Reshaping a nanobody against a XerD-like recombinase

The surface this nanobody covers is a patch of loops and neighbouring helix on a XerD-like tyrosine recombinase from Streptococcus. It offers exposed backbone for hydrogen bonds, aromatic and aliphatic side chains for packing, and a glutamate beside an arginine for pairing charges.

Target sequence: MITYIEAFIASKTLSLNSQKAYQYDLQQFSQVVGERISQDKLSLYQNSLSAISPSAKKRKISTVNQFLYYLYQENHLSYYFRITDRTKIPTANKQDLALIDRDCFYQDTPLAAGQLIALLMLELGLTPSDLACIEVANLDLTFQVLRLQTAKGVRVLPLSHQLIPFLERQRNGKKRYLFEHQGQAFSRQWFFNQLKGFLESIGYKELTAQKLREQFILKEKSRGKSIMELSQFLGLKSPATLEKYYKS

Starting nanobody: EVQLLESGGGEVQPGGSLRLSCAASGFTVSDYNMSWYRQAPGKQREWVSTIYSGAGTFYAESVKGRFTISRDNAKNTLYLQMSSLRAEDTAVYYCAASSIGSLAARIRRGRGVDYWGQGTLVTVKP

A model of the two together, with the target as the first chain:
């Protein structure tokens, strides 16, 4: 553990005082968790901080989470563990989902909007909030690139050649948004209704927006994309929500 | 009940090849860091190779370039393809499963193993 702590601190640009603070905090952490990390041991460490100020606790947790991320990034751990401020409610293990046959998603349908919504979720992992932010000016169908501006920041997303005809069909140069009603983006409920109608029409009435995003994640994992690359692609602040797909 | 059952050991000439298999039951191999260890006569058990749950592979320097670790998730089976075998590769080979919370240095020291196989003997004849 100490060698990893020293390498981590050396990997950061820190003042001498900050280096000493990080060293002290991580040595205390390693005394609690040892060389085998688990959520139970992380909870034990977090409880050991109950007597210090909220600001000191936040700083120590931040330092530990940075170190845990470093251990994962450098292949010293196979899984990104982190300390959270809230009780995490476990979701069902999604690794048992088989990759679906995607060919039926591209077949001709009168449900054009729902089809494109499903394809964008399936191929790019986009959420209804992401879809509402797509602006026509930021689609470059010649270079096959979407520049997506959201509250999460700007992401530049490659578009498959298979998506281009569907985007061309939906695109209207007189509109600001790809999915626009009277100058404004459609509601989240509108996206869910369109998606549900399409999925039912192709026999997948039990698929949801969440399951389509999971299909994207599983496909990209199977193609060898790292948890960090996928986290950045999806605009996530950390890989925490992806960990259940990579923990195996 | 958790079981790890190694097979594929035997006698081989120097320079030959063998493929070891480890059939797992009671858990999913892709949920663990899966490893091979070996113990030569009169020696301590040593780490050979690890495949992480995320599929990254790592090798002891003595076997790098000659051995390949892999797994088949559909068959819940771990493999070790051994080639260019040498007399010093003669050992009992063990399949092992470690928690994803075990640090790489701990795994390489043979610590933090949750499940061990019974071993399979590999003999490289002079």

Numbering is sequential along each chain rather than by an antibody scheme. The binder's CDR1 and CDR2 loops meet the target around N75 and S78, while its long CDR3 also reaches target Y4, E35 to I37, Y79 and F81. All structures and outcomes here come from comparing computed models, with nothing measured. Each candidate carries replacements in the parent, the best design so far.

How does A105L compare with the parent in affinity? It is predicted to fall far short. Binder A105, in CDR3, hydrogen-bonds through its backbone to target Y4, and with leucine the nanobody cannot be placed reliably. Leucine has the same backbone groups, so that contact does not explain the result.

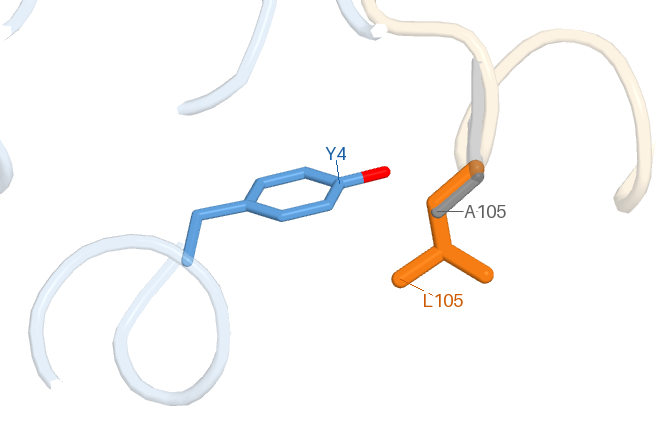
A105L beside target Y4, laid onto the parent's pose, with the old side chain gray, the new one orange and target residues blue. The close-ups each come from a single predicted structure, whose polar contacts are dashed; the description keeps to bonds found in a majority of the models.

Were the binder to carry S99G and G112N, how would it fare? Likely far worse than the parent. Both CDR3 residues only graze target R36, and the candidate has no dependable binding geometry. Adding one glycine and removing another may change the shapes the loop can adopt, but the two effects cannot be separated.

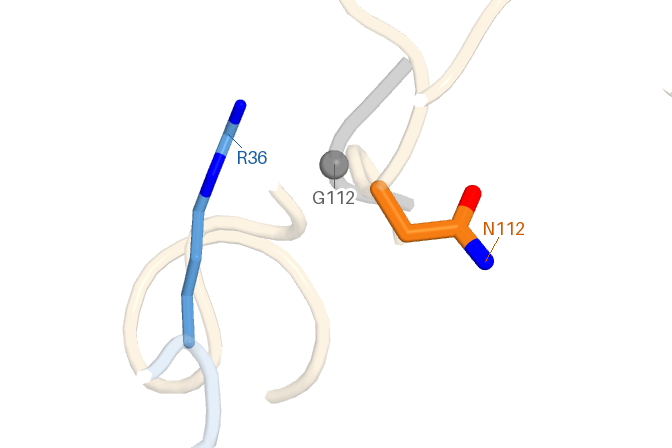
G112N near target R36, laid onto the parent's pose.

Does a candidate with L103P and G112D bind about as well as the parent? No, its predicted binding is far weaker. In CDR3, L103 nestles against target M1, Y4, E35 and L77 and pairs backbones with E35, while binder G112 brushes target R36. The candidate's placement is uncertain. Proline lacks both leucine's reach and its backbone NH, a plausible cause, although the aspartate may contribute.

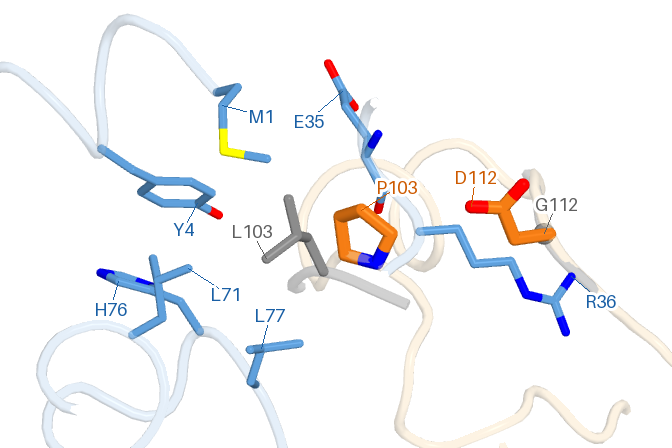
L103P and G112D on the parent's pose, with target residues including M1, Y4, E35, R36 and L77.

Would S102T boost affinity? No, predicted affinity stays about level, and the parent is retained. This CDR3 serine lightly contacts target E35, R36, H76 and L77, and threonine keeps all but E35. Its extra methyl group seems to be tolerated without adding much.

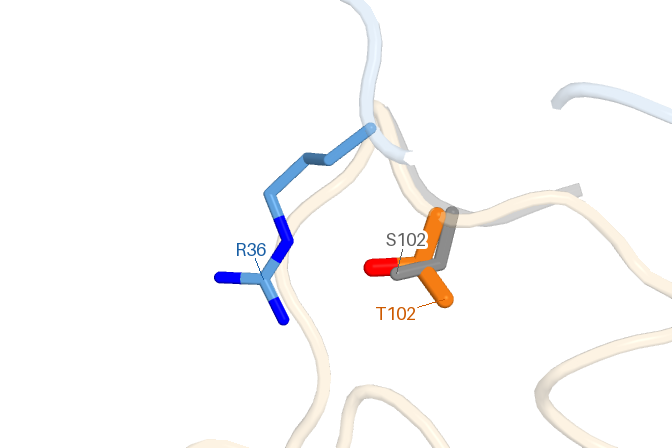
S102T near target R36, with the parent laid onto the candidate's pose.

Which way does N33H shift affinity? Sharply downward, according to the prediction. N33, in CDR1, hydrogen-bonds to target S78, and no convincing complex emerges with histidine. The bulkier ring may be unable to put a polar atom where the small amide does.

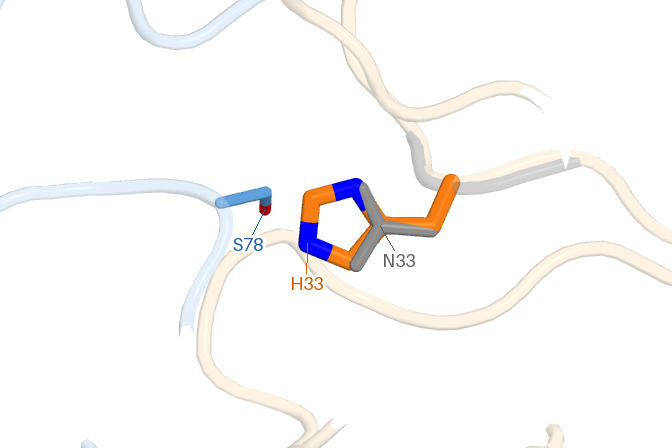
N33H beside target S78, laid onto the parent's pose.

How does G56L together with S102T compare with the parent? It is predicted to bind better, and both replacements are carried forward. G56, in CDR2, has no steady target contact, whereas leucine just reaches target N75. Binder T102 again skims target R36, H76 and L77, and binder S99 gains a hydrogen bond to R36. Since S102T alone changes little, the benefit probably comes from the leucine or from the combination.

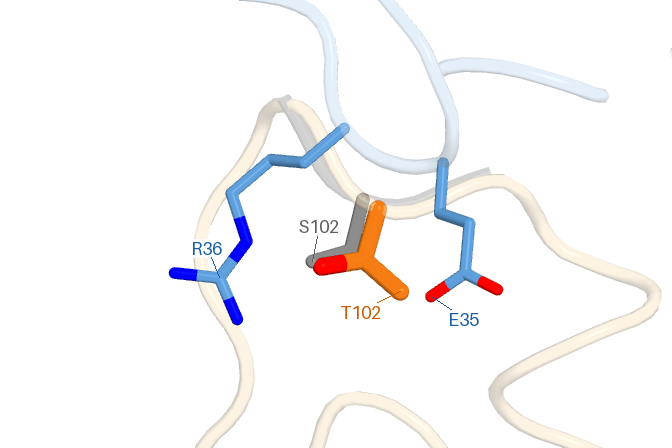
S102T with target E35 and R36.

How would the binder fare with S53I and R108G? Likely much worse than its new parent. S53, in CDR2, lies at the edge of target S78, and R108, in CDR3, grazes target Y4. The candidate cannot be positioned with confidence, which such faint contacts hardly explain. Crowding by isoleucine or loosening by glycine could be responsible.

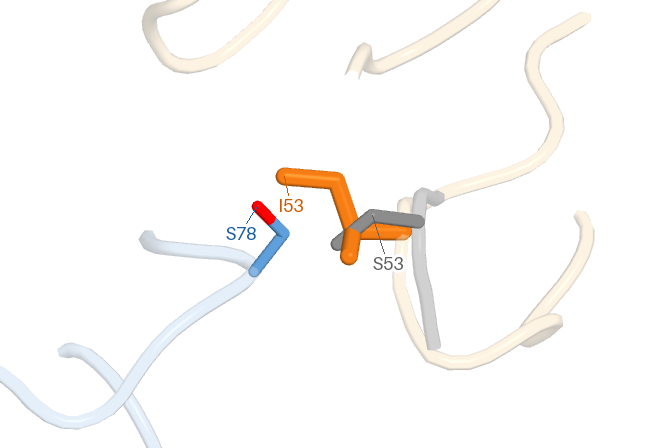
S53I near target S78, laid onto the parent's pose.

Is it true that Y52D leaves binding about equal? No, the candidate is expected to bind far worse. Y52, in CDR2, rests against target N75, L77 and S78 and hydrogen-bonds to the N75 backbone. With aspartate, no reliable arrangement is found. A short, charged side chain probably cannot cover the surface that the ring does.

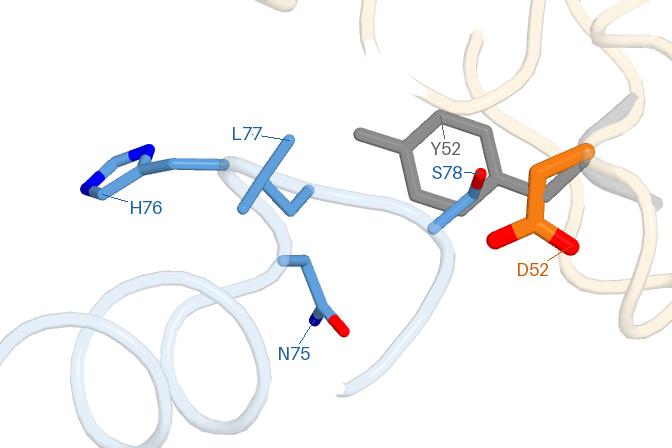
Y52D with target N75, H76, L77 and S78, laid onto the parent's pose.

Would I100P raise affinity? No, computed affinity drops steeply. I100, in CDR3, leans on target Y79 and F81 while its backbone hydrogen-bonds to target S78. Proline leaves the binding mode unresolved, perhaps because it constrains the backbone and offers those aromatic rings less hydrophobic surface.

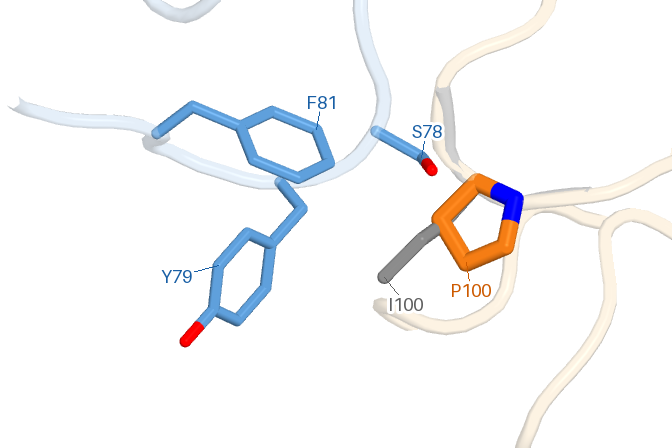
I100P with target S78, Y79 and F81, laid onto the parent's pose.

In which direction does A105L move affinity now that the parent carries G56L and S102T? Upward, the prediction says, and this candidate becomes the parent. Binder L105 keeps the backbone hydrogen bond to target Y4 and adds packing against that tyrosine, a natural partner for leucine. The same replacement fares far worse in the starting design, so its value appears to depend on the surrounding sequence.

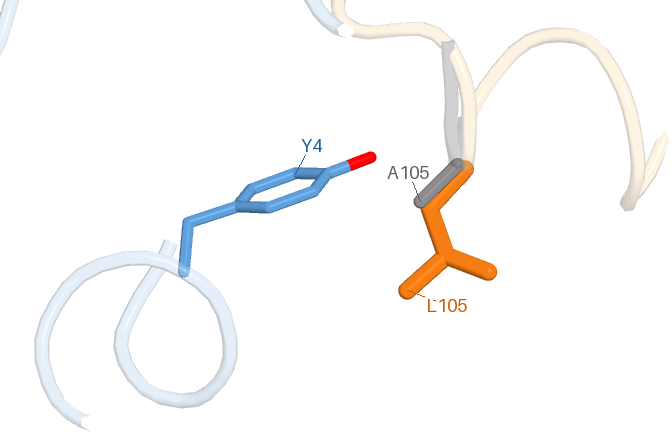
A105L beside target Y4, with the parent laid onto the candidate's pose.

How does Y52R measure up to this parent? Its modelled affinity falls well short. Arginine preserves the tyrosine's contacts with target N75 and S78 and even adds a hydrogen bond to the backbone of target L77, but the nanobody shifts on the target. The contacts alone do not explain the loss. Together with Y52D, it suggests that this site prefers a neutral ring to either charge.

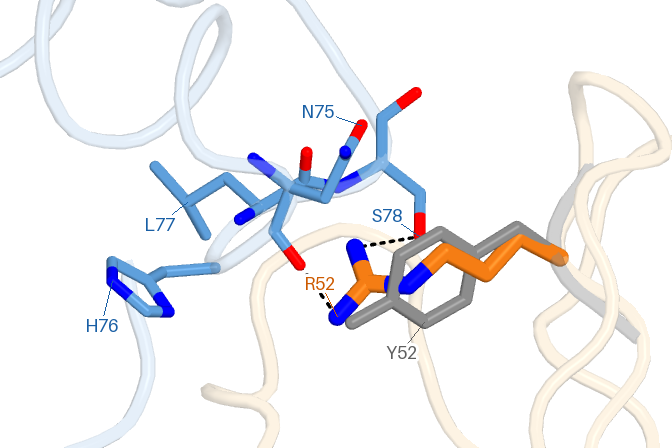
Y52R with target N75, H76, L77 and S78, with the parent laid onto the candidate's pose.

Were the binder to carry R106A, how would it do? Likely better, and the replacement is kept. R106, in CDR3, lies against target E35 and, in this parent, forms a salt bridge with it. Alanine retains only the packing, but binder R111 takes up a salt bridge with E35. Binder L103 also loses its packing with target L71 and regains packing and backbone pairing with E35. The smaller residue may let the loop settle more comfortably around the glutamate.

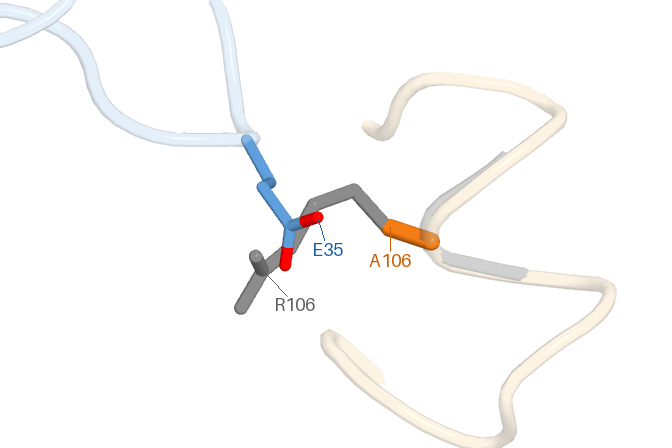
R106A beside target E35, with the parent laid onto the candidate's pose.

Do the G101R candidate and the parent bind about equally? No, the candidate is predicted to be far weaker. G101, in CDR3, makes a backbone-to-backbone hydrogen bond with target I37, and arginine yields no trustworthy complex. Such a close approach probably leaves little room for a long side chain.

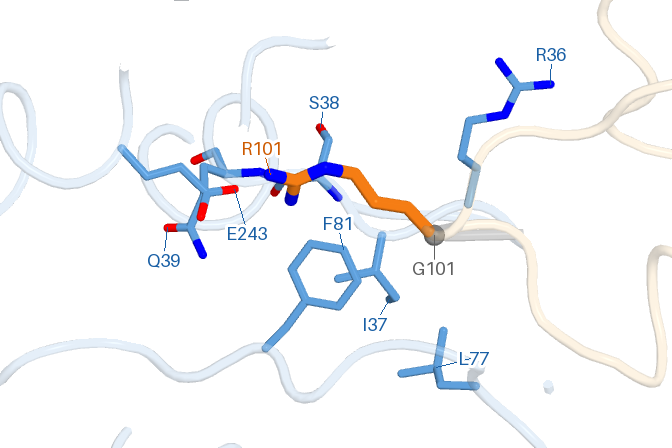
G101R on the parent's pose, with target residues including R36, I37, L77 and F81.

Would T102K with G112E strengthen binding? No, expected affinity falls a long way. In the current parent's CDR3, both T102 and the backbone of G112 hydrogen-bond to target R36. Those bonds give way to glancing contacts, and the nanobody moves. Lysine may be unwelcome beside the arginine, and the new glutamate forms no salt bridge with it, but neither replacement is tested alone.

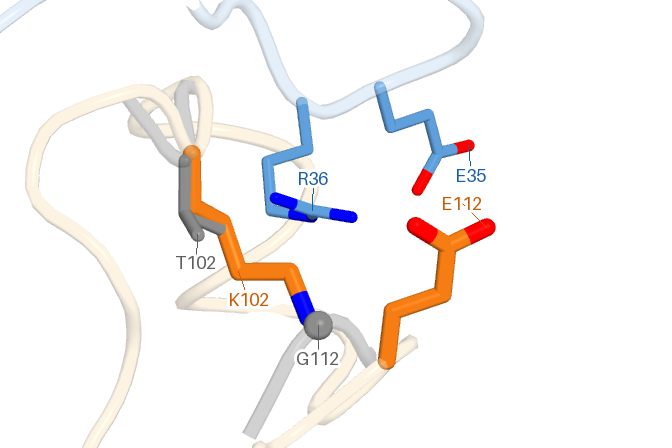
T102K and G112E with target E35 and R36.

The best design overall carries G56L, S102T, A105L and R106A. Its interface is modelled with confidence, and it is predicted to bind far better than the start.

Final nanobody: EVQLLESGGGEVQPGGSLRLSCAASGFTVSDYNMSWYRQAPGKQREWVSTIYSGALTFYAESVKGRFTISRDNAKNTLYLQMSSLRAEDTAVYYCAASSIGTLALAIRRGRGVDYWGQGTLVTVKP

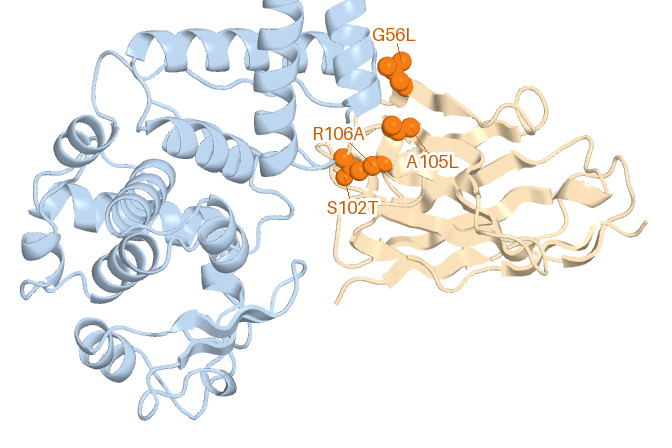
The final complex, with the target pale blue, the binder pale orange and the side chains that differ from the start as orange spheres.

For this target, the predictions favor a CDR3 that lies close enough to pair backbones with target E35, I37 and H76. On the binder, that goes with glycine at 101, hydrophobic side chains at 100 and 103 and, once L56 and T102 are present, leucine at 105 followed by a small residue at 106. Binder R111 and D114 complement the charges of target E35 and R36, with binder T102 and G112 adding hydrogen bonds to R36. Along target N75 to S78, the models favor the binder's small amide at 33 and tyrosine at 52, supported by F58.

They disfavor charge at binder position 52, bulk at 101 and proline in the CDR3 packing stretch. Every candidate that replaces binder G112 also fares far worse, though always with a second replacement, so keeping that glycine is the cautious choice.